Editing a nanobody against a Receiver domain protein

The target is a Cyclic-phosphate processing Receiver domain-containing protein from Sphingobacterium.

Target sequence, possibly a single domain: MEHNNKGIFLDDIRVPSDLSYYIPKEEITPYLLTNWIIIRNYPDFVAYISKNGIPSIISFDHDLGVNVDSTEAESGYDAVKYIVDFILEQKHPVLPQVLCHSQNPVGKTNILSYWNNFIKTLDKG

Starting nanobody, numbered sequentially along the chain: DVQLQASGGGSVQAGGSLRLSCVASQNVDDFFAVGWYRQVPGSQRERVALIFGEVKDYAGSVEGRFTISRDNAKNSIYLQMNNLKPEDSAVYYCRARDKDSYWGQGTQVTVSS

In silico complex, binder last:
């Protein structure tokens, strides 16, 4: 039985090894055990998912910086909404484990609440 | 055999309001997601509004102007559209999802400047 331990780490600047300064010790284990693909922005995230489908784990940052024209980039909240849209188009969806490594507490709550409410609704179906 | 019947489209001037209705052949709580989508010719359908559980989510272009709701007693899903703009002109489709997706036939919204 082979488990795909491949994950997406969505962050405009950091890599998973940077998290030792930010993530509580009780939450660090999946970051140490996952083969991470690092994606730096929302458009590249969408392109990866469209081509490769959903990996087994995704860890979101909320704040993904600004676009080259100085407008605010789509956030990790937009990215989790995209994942929900992608799942809703799949006949037999495979669900990722969703983590959030954001230091923005409102952003972290928004991402995790959106995802957890979606999962709770799917379990009723 | 889920059927959805959309209505309420029409022509309005910019700044006006419309309310779209979608009547389902069964209780709308039976679906894990319900929503409204829109399409202009030559483009893919885009999500306008989605309900799952207690979450209501909107496209950025309509947030603050549109409100999705449901009425389980009437097997209905609504989209209240306020402060309409010409770029809101499209065919609007309701959608319900359980293990399958079901679509209404669409209702045309035309907003003139």
């Amino acid at each position: 039985m082979e488990h795909n331990n491949k994950g997406i780490f969505l962050d405009d600047i950091r890599v998973p090894s940077d998290l030792s300064y930010y993530i509580p010790k009780e939450e660090i284990t999946p970051y140490l055990l996952t083969n991470w693909i690092i994606i730096r922005n929302y458009p590249d995230f969408v392109a990866y998912i469209s081509k490769n489908g959903i990996p087994s784990i995704i860890s979101f940052d909320h704040d993904l910086g600004v676009n080259v024209d100085s407008t605010e980039a789509e956030s990790g909240y937009d990215a989790v909404k995209y994942i929900v849209d992608f799942i809703l188009e799949q006949k037999h969806p495979v669900l990722p484990q969703v983590l959030c490594h954001s230091q923005n507490p409102v952003g972290k709550t928004n991402i995790l609440s959106y995802w957890n409410n979606f999962i709770k609704t799917l379990d009723k179906g | 055999d889920v059927q959805l019947q959309a209505s309420g489209g029409g022509s309005v001037q910019a700044g006006g309001s419309l309310r779209l209705s979608c009547v389902a052949s069964q209780n709308v709580d039976d679906f894990f997601a319900v929503g409204w989508y829109r399409q202009v010719p030559g483009s893919q359908r885009e999500r306008v509004a989605l309900i799952f559980g207690e979450v209501k989510d909107y496209a950025g272009s309509v947030e603050g102007r549109f409100t999705i709701s449901r009425d389980n007693a009437k097997n209905s899903i609504y989209l209240q559209m306020n402060n309409l703009k010409p770029e809101d002109s499209a065919v609007y489709y309701c959608r319900a999802r359980d293990k399958d997706s079901y679509w209404g036939q669409g209702t045309q919204v035309t907003v003139s400047s």

Every structure and binding outcome here is a computed prediction, with no affinity measurement behind it.

1. R97N+D98T, in the nanobody's CDR3 loop, raises predicted affinity. R97 lies against target L88 and hydrogen-bonds to the target backbone at L88 and Q90. The shorter, neutral asparagine keeps the L88 contacts and lets go of Q90, while position 98 has no lasting contact before or after. Elsewhere, the binder's framework residue R47 gains hydrogen bonds to target Y114 and the backbone of target K81. A small change in seating may explain the gain, though neither edit can be credited alone. This mutant becomes the parent sequence.

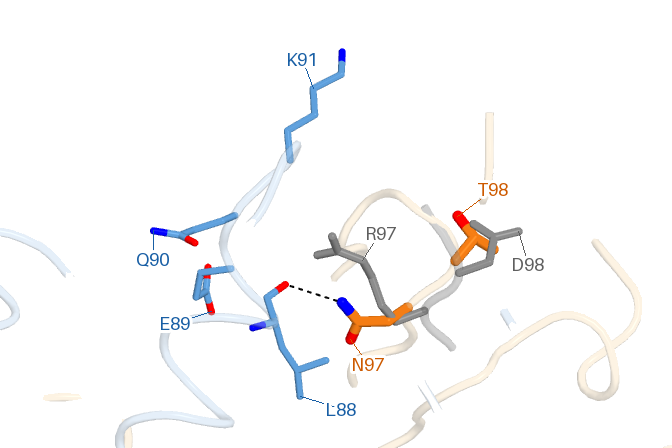
R97N+D98T beside target L88, E89, Q90 and K91, with old side chains gray, new ones orange and target residues blue. Here and below, any dashes link polar atoms that lie close in one sampled model; only those that persist from model to model count as bonds in the text.

2. A33M+L50W+G53Q is predicted to destabilize the complex severely. In the parent sequence, A33 in CDR1 and L50 in CDR2 both rest against target L88, and G53 in CDR2 grazes target T121. Every replacement is larger, so crowding is a plausible cause, especially around L88. The mutant has no reliable modelled placement in which to check this, and it is dropped.

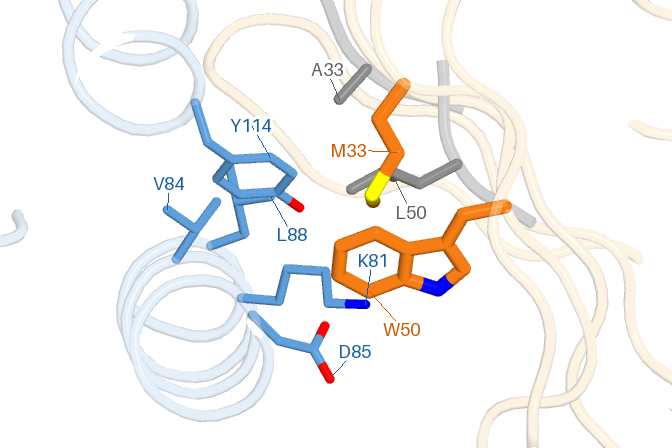
L50W+A33M near target V84, D85, L88 and Y114.

3. With A33K+F52I, predicted affinity falls steeply. Lysine brings a long, charged side chain to a spot where alanine meets the hydrophobic target L88. In CDR2, isoleucine removes the flat ring that F52 lays against target Y114, N117 and F118. Either burying a charge or losing the ring could be costly, but the new contacts are uncertain. The parent sequence stands.

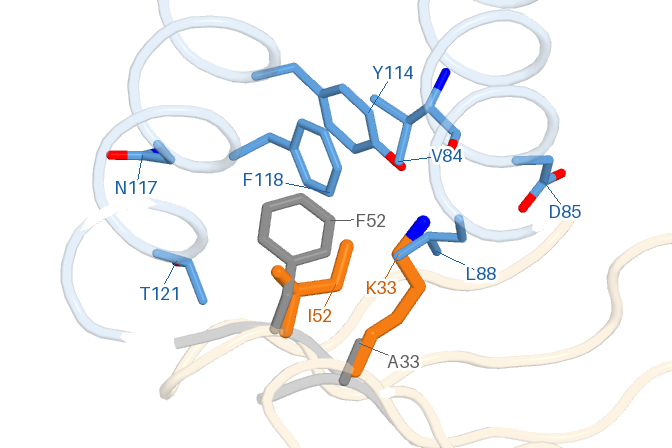
F52I+A33K overlaid on the parent sequence's pose, near target L88, Y114, N117 and F118.

4. F32Y+L50F+R95K lowers predicted affinity sharply and is discarded. F32 in CDR1 touches target L88, T121 and L122, and binder L50 also meets L88. R95 in CDR3 hydrogen-bonds to that leucine's backbone and forms a salt bridge with target E89. Lysine keeps the charge but lacks arginine's broad hydrogen-bonding tip, so it may struggle to do both jobs. Without a trustworthy structure, the blame cannot be divided among the edits.

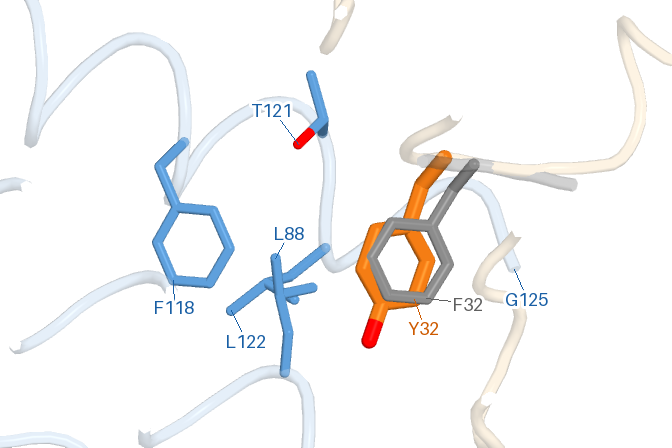
F32Y beside target L88, F118, T121 and L122.

5. For G53K+R95G+S101D, the prediction is a far less stable complex, with no well-defined binding geometry. Glycine at 95 cannot make the salt bridge to target E89. The other edits put charges where the parent sequence only brushes the target, at T121 for binder G53 and at L88 for S101 in CDR3. Losing a paired charge while adding possibly unpaired ones could explain the result. No edit is kept.

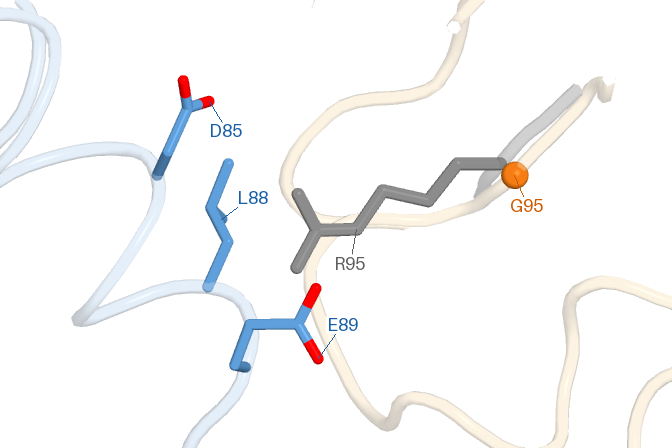
R95G overlaid on the parent sequence's pose, with target D85, L88 and E89.

6. F52Y+R95G brings a large fall in predicted affinity and is set aside. Tyrosine merely adds a hydroxyl to the ring facing target Y114, N117 and F118, whereas glycine again removes the partner of target E89. It is tempting to blame the more drastic edit, but the mutant cannot be placed reliably, and the hydroxyl may also fit poorly.

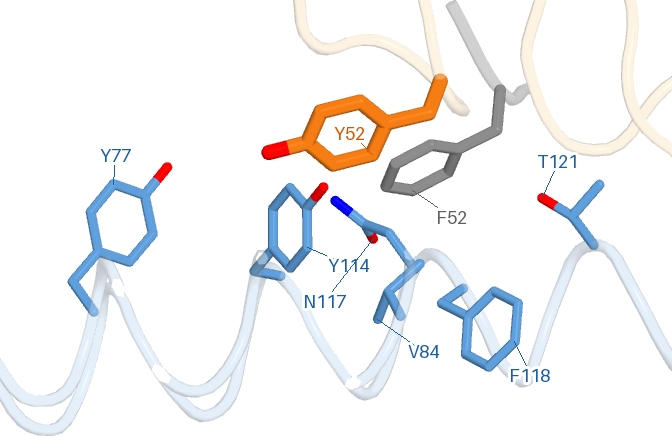
F52Y among target Y114, N117, F118 and T121.

7. F52S+G53N+N97G is predicted to weaken binding greatly. Serine offers little of the surface that F52 presents to target Y114 and F118, and glycine at 97 removes a side chain that leans on target L88. Asparagine at 53 adds bulk near target T121. Lost packing is a reasonable guess, although the new arrangement is unresolved. The parent sequence is unchanged.

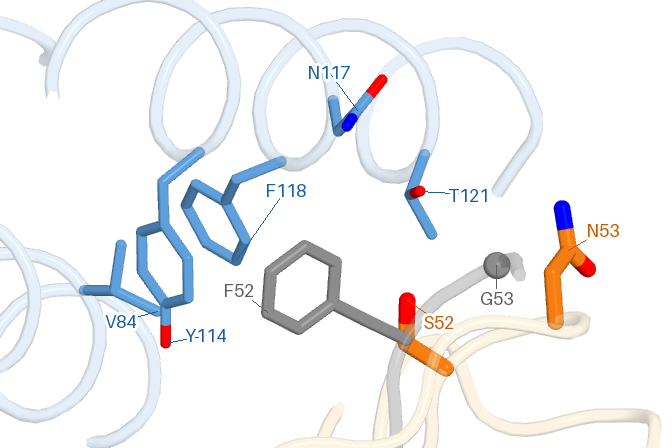
F52S+G53N overlaid on the parent sequence's pose, facing target Y114, N117, F118 and T121.

8. L50T+G53L+V55Y, all in CDR2, sends predicted affinity far down. Threonine is shorter and more polar than the leucine that meets target L88. Meanwhile, larger side chains arrive at 53, near target T121, and at 55, where valine fits against target Y114 and N117. The loop may no longer match the target's helical surface. No convincing bound structure emerges, and the edits are dropped.

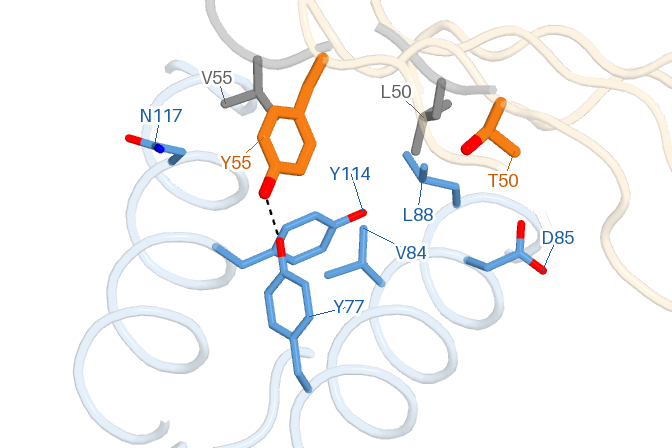
V55Y+L50T near target L88, Y114 and N117.

9. With L50P+R95K+K99Q, the complex is predicted to be much less stable, so the parent sequence stays. Proline replaces a side chain touching target L88 and may distort the CDR2 backbone. Lysine again alters the partner of target E89, while K99 in CDR3 has only glancing contact with target Q90 and K91 to lose. Positions 50 and 95 seem the likelier causes, but the mutant's contacts cannot be read reliably.

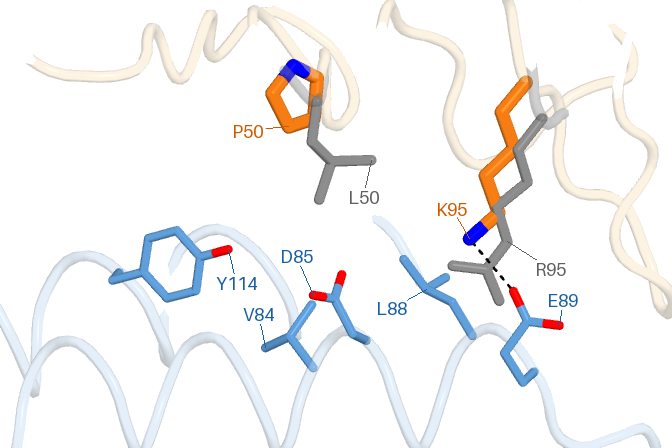
R95K+L50P beside target D85, L88 and E89.

10. F52L+V55T+S101T cuts predicted affinity heavily and is not kept. L52 touches target F118 and T121 and makes a backbone hydrogen bond with target N117. T55 also bonds to N117, T101 bonds to the backbone of target L88, and binder R95 gains a salt bridge with target D85. However, neither 52 nor 55 still lies against target Y114. The new polar contacts apparently cannot repay that lost packing, perhaps because polar groups must shed water to pair up.

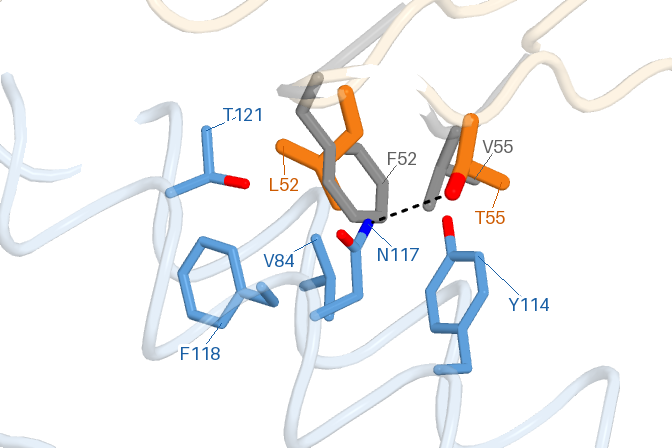
F52L+V55T facing target Y114, N117, F118 and T121.

11. F52L+R95T+N97Y is predicted to destabilize the complex strongly, and its position on the target is uncertain. It removes both the aromatic ring beside target Y114 and the positive charge beside target E89, and puts a bulky ring where N97 meets target L88. Disturbing CDR2 and CDR3 together may leave too little to hold the nanobody in place. The parent sequence remains.

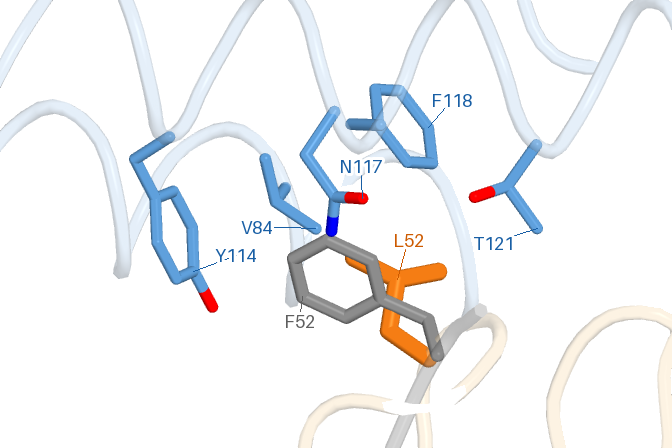
F52L with target V84, Y114, N117 and F118.

12. With F32Y+V34M+K99R, predicted affinity rises. Y32 keeps phenylalanine's contacts with target L88, T121 and L122, reaches target F118, and adds a backbone hydrogen bond with T121. Position 34 in CDR1 still makes no steady contact, and R99 only skims target K91. The binder does give up R47's hydrogen bonds to target K81 and Y114, along with D57's to Y114. Fuller contact at 32 may outweigh these losses, but F32Y is not isolated here and does not rescue mutant 4. All three edits enter the parent sequence.

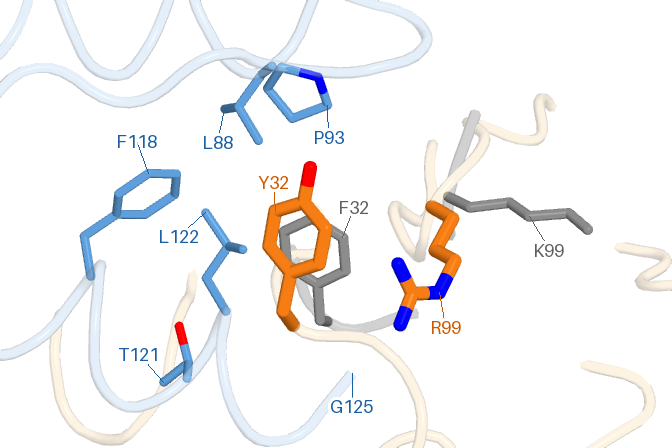
F32Y+K99R with target L88, F118, T121 and L122.

13. L50F+V55P produces a steep drop in predicted affinity and is discarded. Both replacements are nonpolar, like the residues that meet target L88 from position 50 and target Y114 and N117 from position 55. Phenylalanine is bulkier than leucine, however, and proline restricts the backbone. Shape therefore seems to matter as well as hydrophobicity, though there is no dependable structure to confirm it.

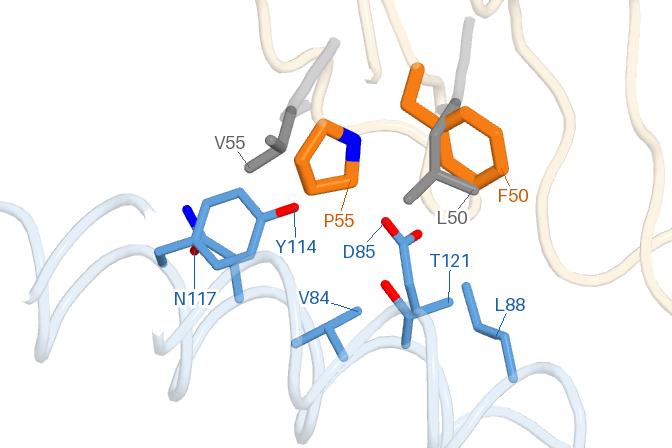
L50F+V55P near target L88, Y114 and N117.

14. Y32F+F52L is predicted to bind far more weakly than the parent sequence. Reverting 32 loses its contact with target F118 and its backbone hydrogen bond with target T121. L52 still touches target Y114 and F118 and forms a backbone hydrogen bond with target N117, but it leaves T121, and binder V55 slips off Y114. Binder A33 gains contact with target L88, while binder Y37 and R95 engage target D85. As in mutant 10, these additions seem a poor trade for aromatic packing, and neither edit stays.

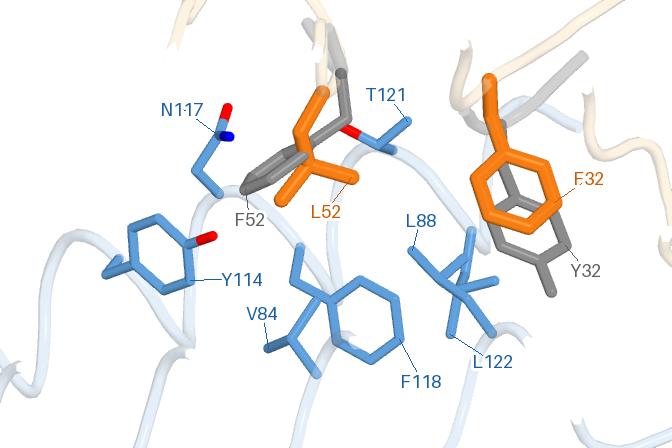
Y32F+F52L against target L88, Y114, F118 and T121.

15. For Y32W+D57G+D100T, predicted affinity falls a long way. Tryptophan may be too large for tyrosine's place among target L88, F118, T121 and L122. Glycine at 57 in CDR2 removes a salt bridge with target K81 and packing against target Y114, whereas D100 in CDR3 has only a faint contact with target K91. The new interface is too uncertain to separate these effects, and the parent sequence holds.

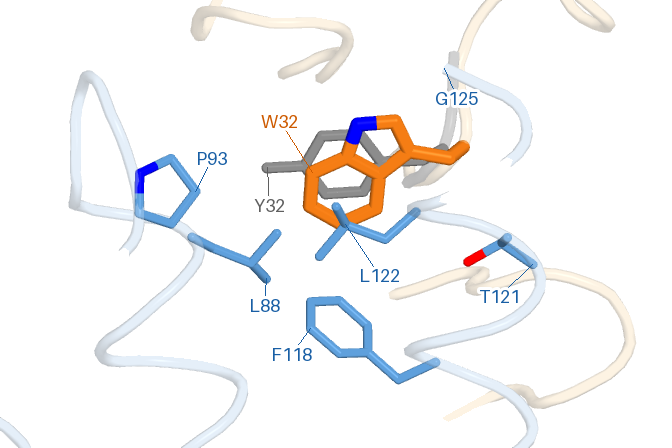
Y32W overlaid on the parent sequence's pose, among target L88, F118, T121 and L122.

16. D30L+V55E+R99E is predicted to destabilize the complex and is not carried forward. Position 30 in CDR1 has no steady contact either way. E55 retains valine's contacts with target Y114 and N117 and adds a hydrogen bond to N117. E99 grazes target Q90, K91 and H92, and binder D57 regains its hydrogen bond to target Y114. These contacts do not explain the loss, though partly burying a charge at 55 might contribute.

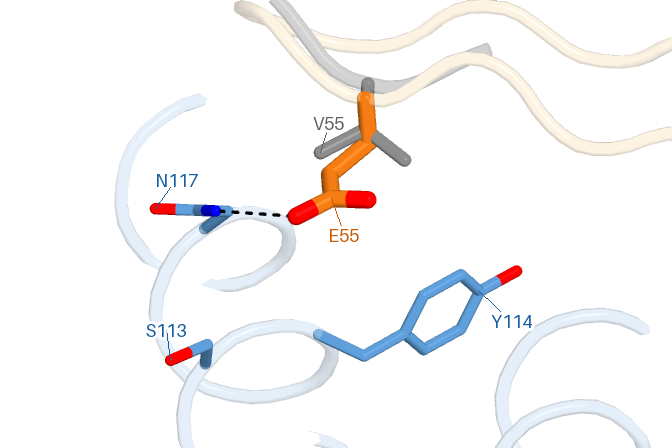
V55E beside target S113, Y114 and N117.

The best design is mutant 12, which carries F32Y+V34M+R97N+D98T+K99R. Its predicted binding is far better than the starting nanobody's, although confidence in the modelled interface is only moderate.

Final sequence: DVQLQASGGGSVQAGGSLRLSCVASQNVDDFYAMGWYRQVPGSQRERVALIFGEVKDYAGSVEGRFTISRDNAKNSIYLQMNNLKPEDSAVYYCRANTRDSYWGQGTQVTVSS

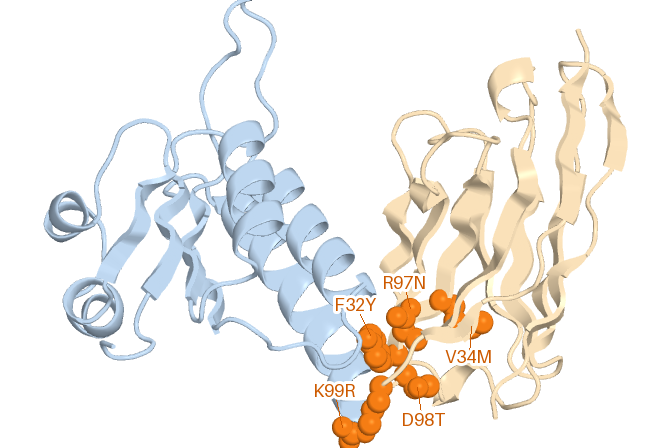
The final complex, with the target pale blue, the binder pale orange and side chains that differ from the start as orange spheres.

The predictions favor a binder that covers the target's helical patch of L88, Y114, F118, T121 and L122 with closely fitting side chains. On the nanobody, that means tyrosine at 32, phenylalanine at 52, and the aliphatic L50 and V55, with N97 hydrogen-bonding to the backbone of target L88. Complementary charges complete the interface: binder R47 with target D85, binder D57 with target K81, and binder R95 with target E89.

The predictions disfavor mutants that replace binder L50, F52, V55 or R95, even conservatively, or that enlarge binder A33 or G53. Because the edits always come in groups, these are patterns and not verdicts on single residues. Above all, they argue against trading snug packing around target Y114 and F118 for extra hydrogen bonds or salt bridges.